The target is ribosome-binding factor A from a Vulcanimicrobiota bacterium.

Target sequence: MKAQRLARIDHEIQRILSILITQELKDPRLGFTTVTRAEVTDDLRFCKVHVSVIGDRHAARQTLDALENAKGFLRGELGHRIDLRYTPELLFEEDRSVERAIELARTMREDAMRRAPAPPVEESQDARTNEDG

Starting minibinder: SEREELALQFLAALYIQAEVLGGLSHREILEFQARHAGREQARRALEALIEFVREFSDDPDDQEYARVARERLEELEREQ

Structure prediction before any mutation:
């Protein structure tokens, strides 16, 4: 599959799901939910949907539970709107990158008051891989 | 502070949504993002955003979100 075509499919799924979650779901557990990224597999069978939730970890858990409960409905509606022969199955995953960026900015602000070593420029890949147990 | 974190999370979400959807006004993006928020959750987020922008930002887009947030807060109070 060409990388450009997959990127267009990713963006289209992200847009469609953003609209569906906001306008078609009525679950109060959704709160401030943002679809931050979609990543479809090369064979178009699965799509990892990254979701950011404003609030504490309880709010994040509730939102992800609501999305999992609505997974079949969302996949069905996606199938009606996207031009694919097979509609990918949705895999929802919490995106904590916004929360981490905020934490890093706070740390840098504190360092500006008391000089500290600069963070590594390309450490994010390795650090993310080992961050959660 | 916790209110600063809430404001930053809300602003980040607004900017992501504006990029993904495209062509929407600041008001449309803010209303879209808060569609499912409970009244108390929405009030807290809107207040945090307004306070943060007043204290820390001269960015025109942040300022416009703050103006719209004030209008939305007034609407929430009338819905009582």
């Amino acid at each position: 599959m060409k990388a450009q075509r997959l990127a267009r499919i990713d963006h289209e799924i992200q847009r469609i799901l953003s609209i569906l979650i906001t306008q078609e779901l009525k679950d109060p557990r959704l709160g401030f939910t943002t679809v931050t990224r979609a990543e479809v597999t090369d064979d178009l069978r699965f799509c990892k949907v990254h979701v950011s939730v404003i609030g504490d970890r309880h709010a994040a858990r509730q939102t992800l539970d609501a999305l999992e409960n609505a997974k079949g409905f969302l996949r069905g509606e996606l199938g009606h709107r996207i031009d694919l022969r097979y509609t990918p199955e949705l895999l929802f995953e919490e995106d904590r990158s916004v929360e981490r960026a905020i934490e890093l900015a706070r740390t840098m602000r504190e360092d500006a008051m008391r000089r500290a070593p600069a963070p590594p420029v390309e450490e994010s890949q390795d650090a993310r891989t080992n961050e959660d147990g | 502070s916790e209110r600063e974190e809430l404001a930053l999370q809300f602003l980040a979400a607004l900017y992501i949504q504006a990029e993904v959807l495209g062509g929407l006004s600041h008001r449309e993006i803010l209303e879209f993002q808060a569609r499912h928020a409970g009244r108390e959750q929405a009030r807290r987020a809107l207040e945090a955003l307004i306070e943060f922008v007043r204290e820390f930002s001269d960015d025109p887009d942040d300022q416009e979100y703050a103006r719209v947030a004030r209008e939305r807060l007034e609407e929430l109070e009338r819905e009582q």

All structures here are computed models, and every effect on binding is a prediction rather than a measurement.

## Round 1: Ile16Glu/Ala37Gly

Ile16, in the binder's first helix, rests on the target's strand residues Thr34 and Thr36, while Ala37, in a binder loop, touches target Phe32. The Ile16Glu/Ala37Gly variant is predicted to bind far worse and is dropped.

The model finds no reliable placement for this binder. Putting a charge into a close contact and loosening the loop with glycine could each be costly.

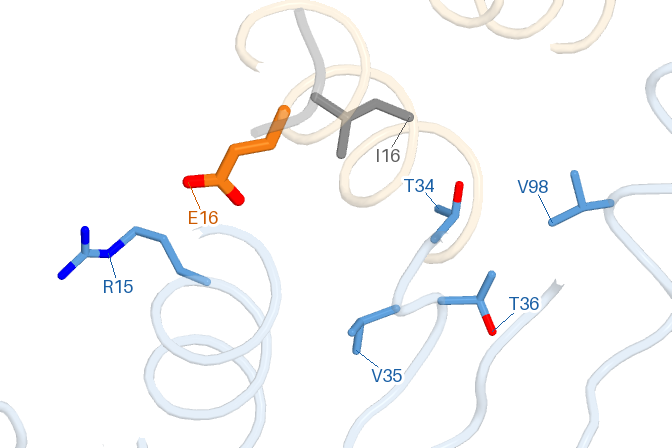
Ile16Glu near target Thr34, Val35 and Thr36, with the old side chain gray, the new one orange and target residues blue. In every panel, a dashed line is a polar contact in that particular model; the discussion ignores those that don't recur across predictions.

## Round 2: Leu8Ser/Gln33Asn

Binder Leu8 lies against target Ile102, and Gln33, in the binder's second helix, hydrogen-bonds to target Thr34. When Leu8Ser/Gln33Asn is applied, binding should weaken, so the starting design stays.

Ser8 still meets Ile102, but Asn33 only grazes target Phe32 and Thr34. Binder His36 also loses its bond to the backbone of target Ile21. Asparagine, one carbon shorter than glutamine, probably cannot reach Thr34, and serine offers isoleucine little nonpolar surface.

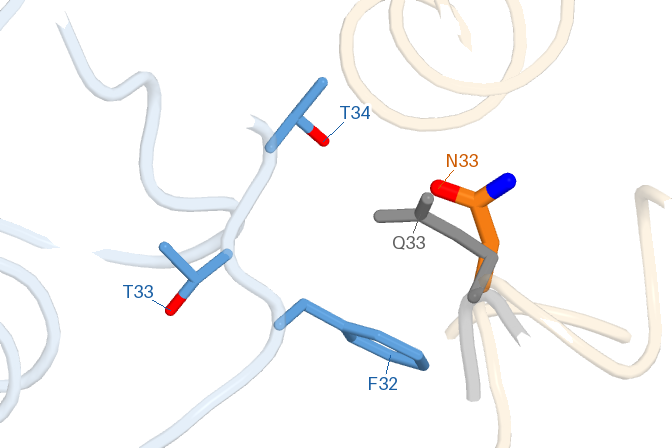
Gln33Asn beside target Phe32, Thr33 and Thr34.

## Round 3: Gln9Glu/Gln41Arg

Binder Gln9 contacts target Ile54 and Ile102, and Gln41, in the binder's third helix, contacts target Phe32. Incorporating Gln9Glu/Gln41Arg is expected to reduce affinity, and neither edit is kept.

Both new side chains retain those partners, but binder His36 slips away from target Leu30, Gly31 and the Ile21 backbone. That disturbance may matter, although the contacts do not show which edit causes it.

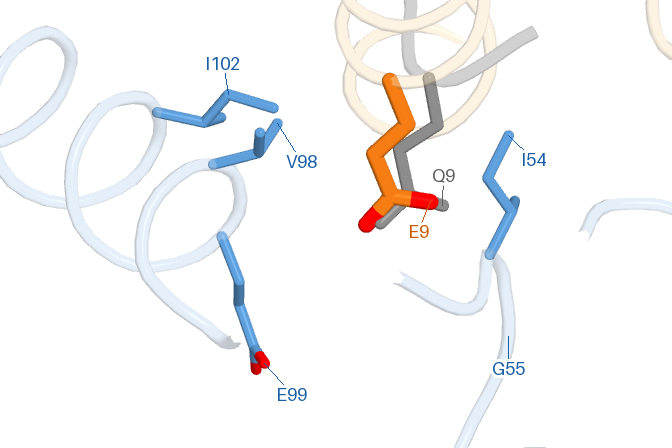
Gln9Glu among target Ile54, Val98, Glu99 and Ile102.

## Round 4: Glu4Asp/Ala37Ile

Binder Glu4 has no lasting contact with the target, while Ala37 sits against target Phe32. Under Glu4Asp/Ala37Ile, predicted affinity goes down, and the pair is set aside.

Asp4 brushes target Arg106, and Ile37 stays on target Phe32. However, binder Ala34 leaves that ring, binder Arg35 leaves target Thr22, and binder His36 loses its bond to target Ile21. A bulky side chain in the loop may be displacing its neighbors.

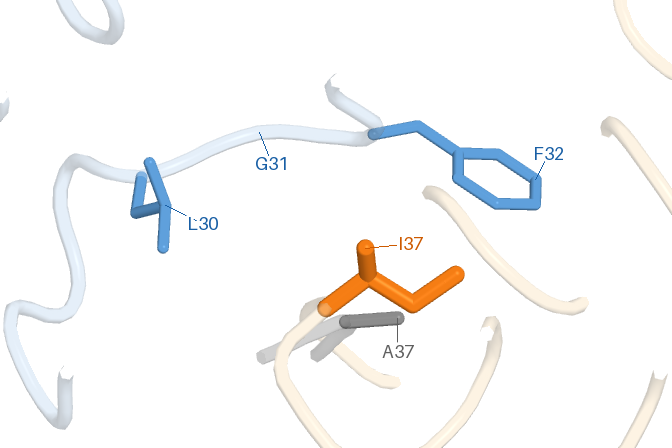
Ala37Ile beside target Leu30, Gly31 and Phe32.

## Round 5: Phe10Met/Val20Ala

In the binder's first helix, Phe10 touches target Phe32 and Ile54, and Val20 touches target Gln14 and Arg15. With Phe10Met/Val20Ala in place, modeled affinity is about maintained, and the starting design remains the best design so far.

Met10 keeps only target Phe32 and Ala20 only Gln14, while binder Gln17 gains a hydrogen bond to target Ser18. Either the lost packing matters little or the new bond offsets it.

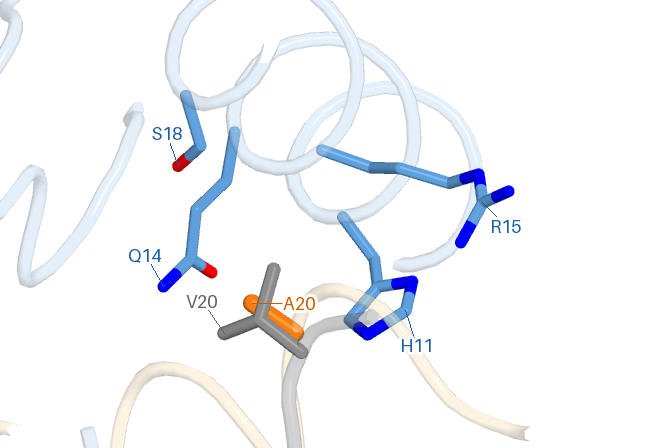
Val20Ala near target Gln14, Arg15 and Ser18.

## Round 6: Gln9Glu/Ala37Thr

Binder Gln9 lies against target Ile54 and Ile102, and binder Ala37 against target Phe32. For binding to the target, Gln9Glu/Ala37Thr is predicted to make little difference, and it is not adopted.

Both positions keep their partners, though binder His36 loses touch with target Gly31. Threonine, smaller than isoleucine, seems to fit the loop. Since Gln9Glu is tolerated here, suspicion for round 3 shifts toward Gln41Arg.

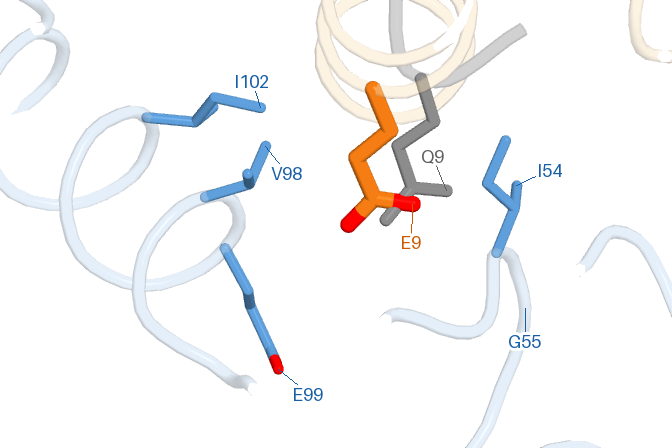
Gln9Glu with target Ile54, Gly55 and Ile102.

## Round 7: Gln33Arg/Ala34Leu

Binder Gln33 hydrogen-bonds to target Thr34, and its neighbor Ala34 touches target Phe32. The Gln33Arg/Ala34Leu variant is modeled as a weaker binder and is discarded.

Arg33 bonds to the backbone of target Thr33 instead, and both new side chains lean on target Phe32. Binder Phe10 loses that ring, and binder Arg35 and His36 give up contacts with target Thr22 and Ile21, respectively. Added bulk plausibly crowds this patch.

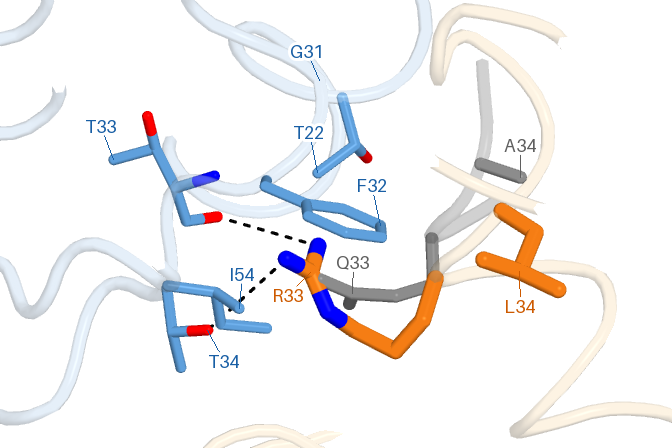
Gln33Arg/Ala34Leu around target Phe32, Thr33 and Thr34.

## Round 8: Phe10His/Gln17Lys

Binder Phe10 meets target Phe32 and Ile54, and binder Gln17 meets target Thr34. When Phe10His/Gln17Lys is applied, binding should weaken sharply, so the edits are left behind.

No dependable bound structure emerges. Histidine brings polarity to nonpolar partners, and lysine brings a charge that may find no counterpart near Thr34. Either could be responsible.

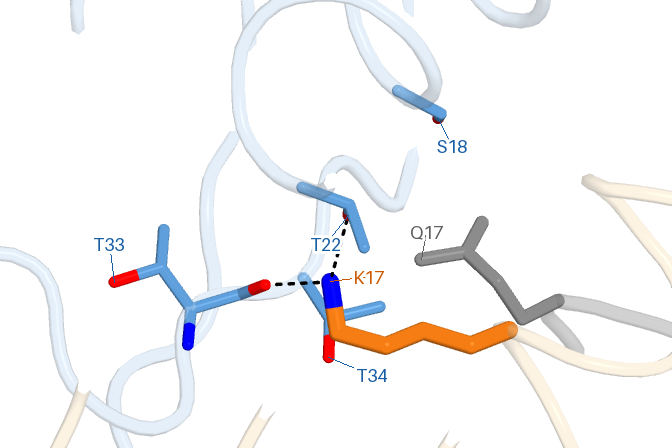
Gln17Lys near target Ser18, Thr22 and Thr34.

## Round 9: Leu21Ala/Arg35Glu

Binder Leu21 contacts target Ile19. Binder Arg35 rests on target Thr22, close to the like charge of target Lys26. Incorporating Leu21Ala/Arg35Glu is predicted to reduce affinity greatly, and the starting design stands.

The binder's position becomes uncertain. Reversing the charge near Lys26 looks attractive on paper, but any benefit may be outweighed by losing arginine's long side chain or leucine's hydrophobic contact.

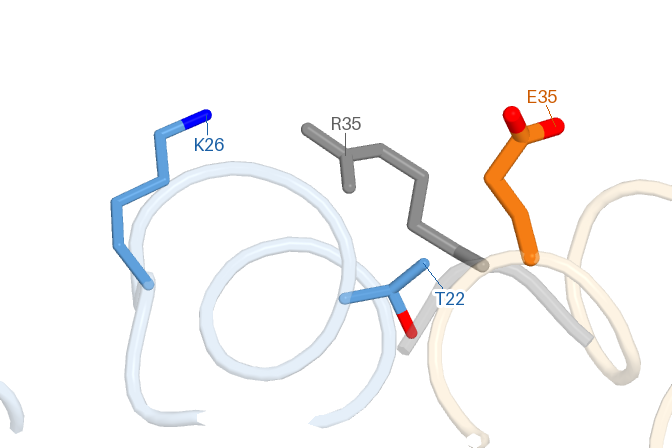
Arg35Glu near target Thr22 and Lys26, with the variant laid onto the earlier design's pose.

## Round 10: Gln9His/Ile16Gln

Binder Gln9 touches target Ile54 and Ile102, and binder Ile16 covers target Thr34 and Thr36. Under Gln9His/Ile16Gln, computed affinity falls, and neither edit goes forward.

The binder shifts on the target. His9 hydrogen-bonds to target Ser52, and Gln16 bonds to the Thr36 backbone but leaves Thr34. New hydrogen bonds, which must compete with water, apparently fail to repay the altered packing.

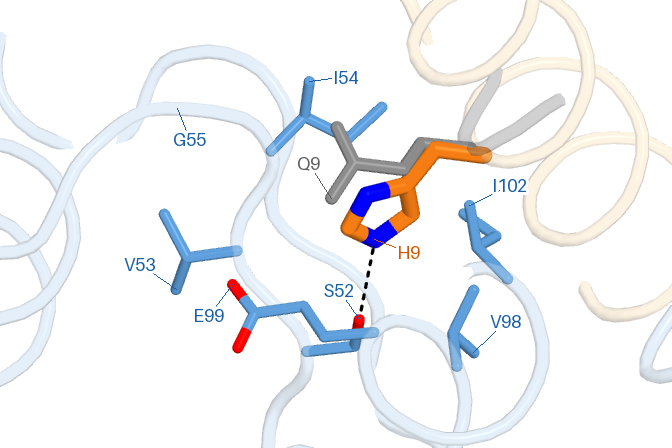
Gln9His among target Ser52, Ile54, Val98 and Ile102.

## Round 11: Glu4Ile/Gln33Trp

Binder Glu4 makes no consistent target contact, whereas Gln33 has its hydrogen bond to target Thr34. With Glu4Ile/Gln33Trp, predicted affinity worsens, and the variant is rejected.

Ile4 finds no partner either. Trp33 trades the hydrogen bond for contact with target Phe32, and the binder moves, taking its Ala34 off that ring and its Arg35 off target Thr22. The large indole is the likelier cause.

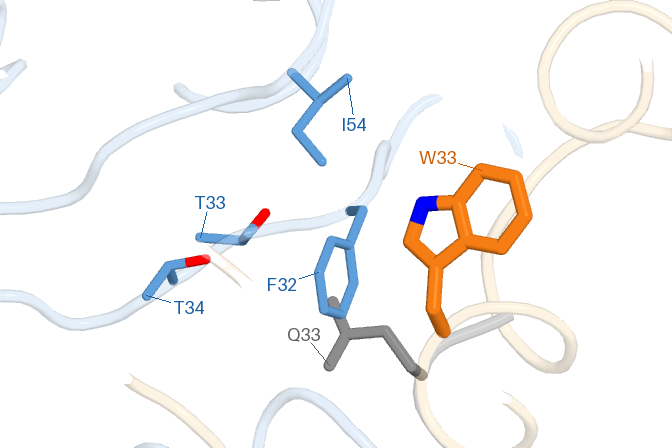
Gln33Trp beside target Phe32, Thr34 and Ile54.

## Round 12: Phe10Val/Ala13His

Binder Phe10 contacts target Phe32 and Ile54, while Ala13, a helical turn away, scarcely reaches target Thr34 and Ile54. For binding to the target, Phe10Val/Ala13His is predicted to be beneficial, and it becomes the best design so far.

Val10 retains Ile54. His13 hydrogen-bonds to target Thr34 and Ser52 and nestles against Val53 and Ile54. Its ring seems to fill unused space while pairing with the hydroxyl-bearing residues on these strands, and the smaller valine may help make room.

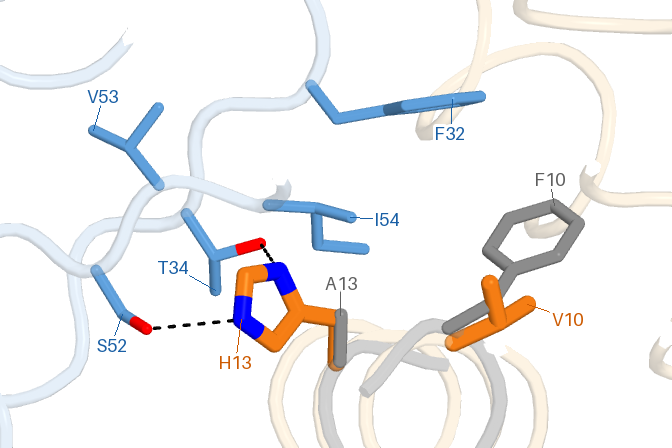
Phe10Val/Ala13His against target Phe32, Thr34, Ser52, Val53 and Ile54.

## Round 13: Gln33His/Ala37Gln

Binder Gln33 still bonds to target Thr34, and binder Ala37 still touches target Phe32. The Gln33His/Ala37Gln variant is expected to bind far worse than the best design so far and is dropped.

His33 lies on target Phe32 without the Thr34 bond, and Gln37 finds no stable partner. Binder Gln41 also leaves the ring. Each replacement of Gln33 has now sacrificed the same bond, suggesting that glutamine's reach and amide suit this site.

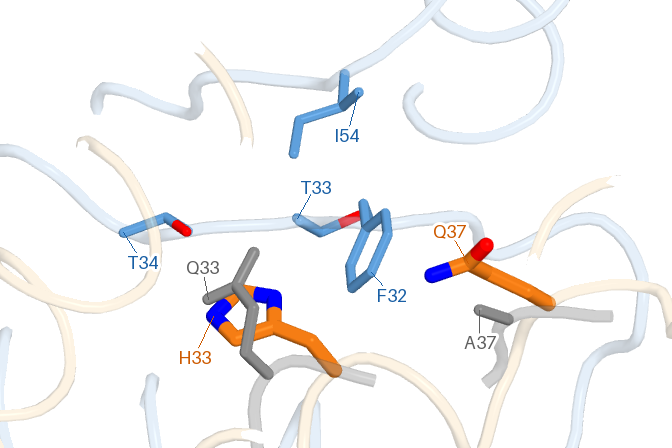
Gln33His/Ala37Gln near target Phe32, Thr33 and Thr34.

## Round 14: Leu8Val/Leu21Ile

Binder Leu8 and Leu21 meet target Ile102 and Ile19, respectively. When Leu8Val/Leu21Ile is applied, binding should weaken, so the round 12 design is retained.

Val8 keeps Ile102 and Ile21 adds target Ser18, while binder Gln17 leaves target Thr34. These small changes do not clearly explain the decline, though shortening Leu8 also accompanies the predicted loss in round 2.

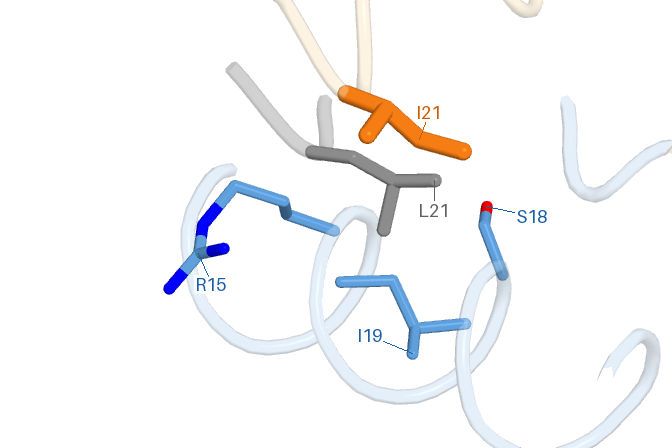
Leu21Ile beside target Arg15, Ser18 and Ile19.

## Round 15: His13Asp/Phe32His

Binder His13 bonds to target Thr34 and Ser52. The binder's own Phe32 spreads over Ser18, Ile19, Thr22 and Gln23 on a target helix. Incorporating His13Asp/Phe32His is predicted to cut affinity steeply, and it is not kept.

Asp13 preserves the hydrogen bonds but loses packing against target Ser52, Val53 and Ile54. Binder His32 contacts only Thr22, to which it hydrogen-bonds. Polar pairing alone seems insufficient at position 13, where a charge may be costly to bury, although the other edit could contribute.

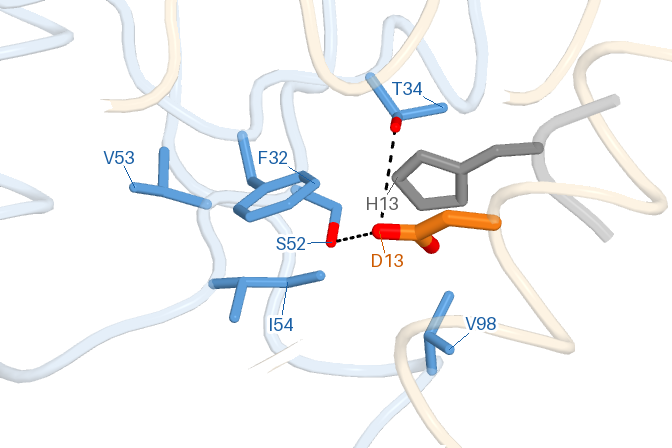
His13Asp among target Thr34, Ser52, Val53 and Ile54.

## Round 16: Gln9Glu/Ala45Ile

Binder Gln9 contacts target Ile54 and Ile102, and Ala45, in the binder's third helix, contacts target Phe32. Under Gln9Glu/Ala45Ile, modeled affinity holds roughly steady, and the best design so far is unchanged.

Both new residues keep their partners. Binder His13 gains contact with target Phe32 as binder Ala37 loses it, so the extra bulk appears to redistribute packing without improving it.

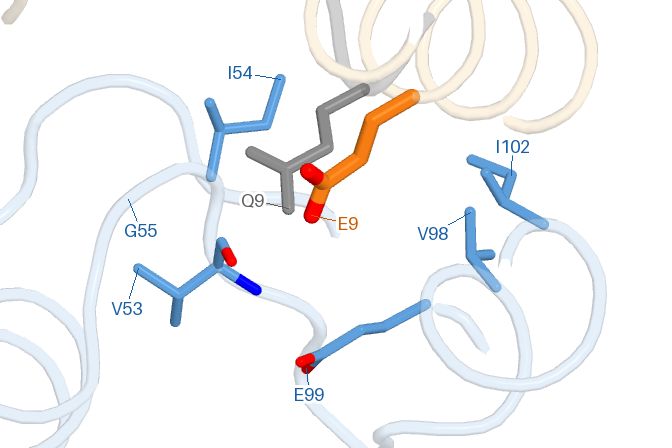
Gln9Glu near target Val53, Ile54 and Ile102.

## Round 17: Leu21Asn/Ala45Pro

Binder Leu21 rests against target Ile19, and binder Ala45 against target Phe32. With Leu21Asn/Ala45Pro, predicted affinity worsens greatly, and both edits are abandoned.

Asn21 only skims target Arg15, Ser18 and Ile19, and binder Phe32 also loses Ile19. Pro45 keeps its contact but may distort the helix, since proline has no backbone NH. As in round 9, removing a large hydrophobic residue from position 21 is a plausible cost.

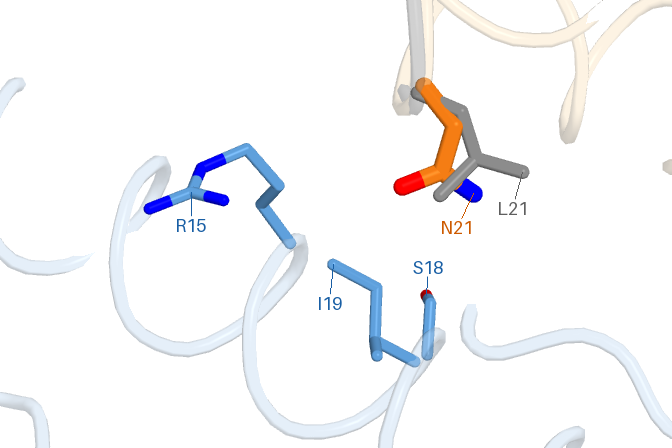
Leu21Asn facing target Arg15, Ser18 and Ile19.

## Round 18: Phe32Asn/His36Asn

Binder Phe32 covers target Ser18, Ile19, Thr22 and Gln23. Binder His36 bonds to the backbone of target Ile21 and Thr22 and touches Leu30 and Gly31. For binding to the target, Phe32Asn/His36Asn is computed to be beneficial, giving a new best design so far.

Asn32 keeps Thr22 and Gln23. Asn36 bonds to the backbone of target Leu25 and Asp27, while binder Arg35 gains a bond to the Thr22 backbone and contacts with Gln23 and Lys26. A compact amide can both donate and accept hydrogen bonds, which probably suits this target loop, but the edits' shares cannot be separated.

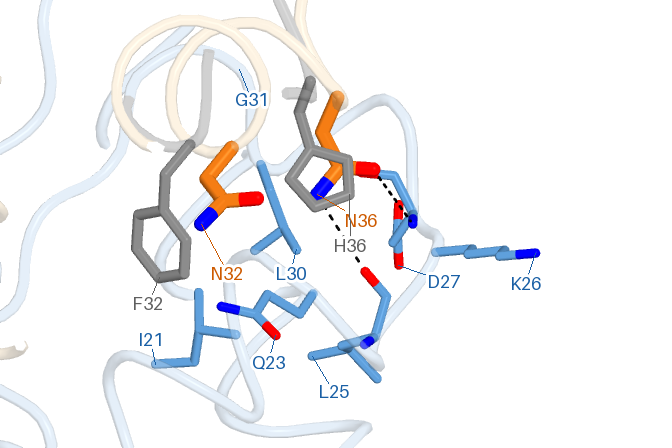
Phe32Asn/His36Asn near target Gln23, Leu25, Asp27 and Leu30.

## Round 19: Leu21Ile/Ala42Val

Binder Leu21 touches target Ile19, while Ala42, in the binder's third helix, only brushes target Phe32. The Leu21Ile/Ala42Val variant is predicted to bind better and is kept.

Binder Ile21 meets both Ser18 and Ile19, and Val42 remains peripheral. Binder Arg35 moves its backbone bond from target Thr22 to Leu25, and binder Asn36 adds a main-chain bond with target Gly31. The gain may come from better seating of the loop. Leu21Ile also appears in the predicted loss of round 14, so it cannot be credited alone.

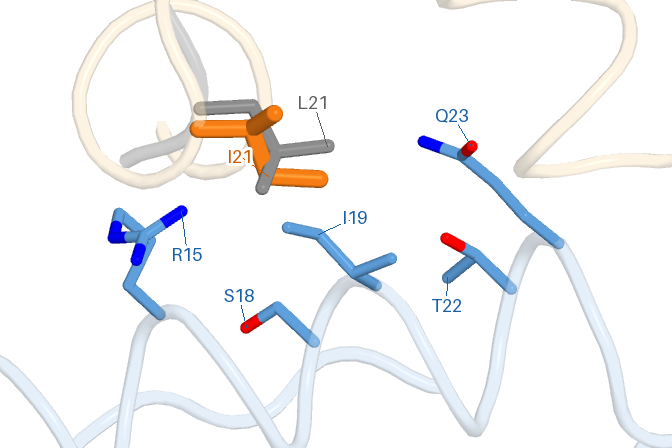
Leu21Ile beside target Ser18, Ile19 and Thr22.

## What the predictions favor

The best design overall combines Phe10Val/Ala13His/Leu21Ile/Phe32Asn/His36Asn/Ala42Val. It is predicted to bind far better than the start, with a confidently modeled interface.

Final sequence: SEREELALQVLAHLYIQAEVIGGLSHREILENQARNAGREQVRRALEALIEFVREFSDDPDDQEYARVARERLEELEREQ

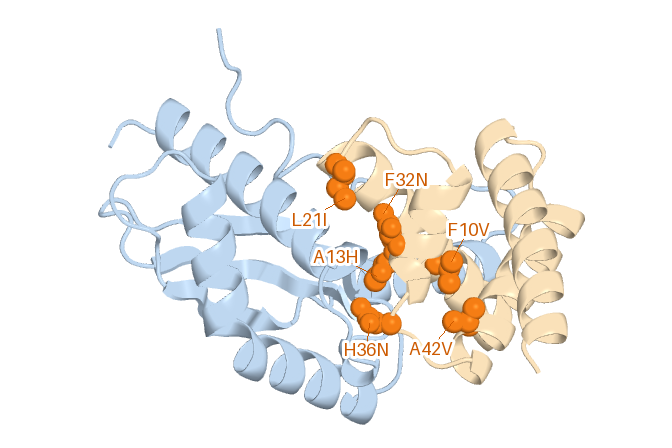
The final complex, with the target pale blue, the binder pale orange and side chains that differ from the start as orange spheres.

On the target's strands, the predictions favor side chains that combine hydrogen bonding with a close fit: binder His13 for target Thr34, Ser52 and Ile54, and binder Gln33 for Thr34. Along the target's Gln23 to Gly31 stretch, they favor backbone partners, supplied by binder Arg35 and Asn36 with Asn32 alongside.

Hydrophobic binder residues suit the flanking sites: Leu8 against target Ile102, Ile16 against Thr34, and leucine or isoleucine at 21 against Ile19. Binder Glu5 adds a salt bridge to target Arg106, though no edit tests it. Target Phe32 is well served by binder Gln41 and the small alanines at 34, 37 and 45, with threonine tolerated at 37 and isoleucine at 45.

Because the edits come in pairs, the cautions are inferences. The predictions argue against replacing binder Gln33, shortening Leu8, putting aspartate at 13, making 16 or 21 polar, and crowding target Phe32 from binder positions 34 and 37.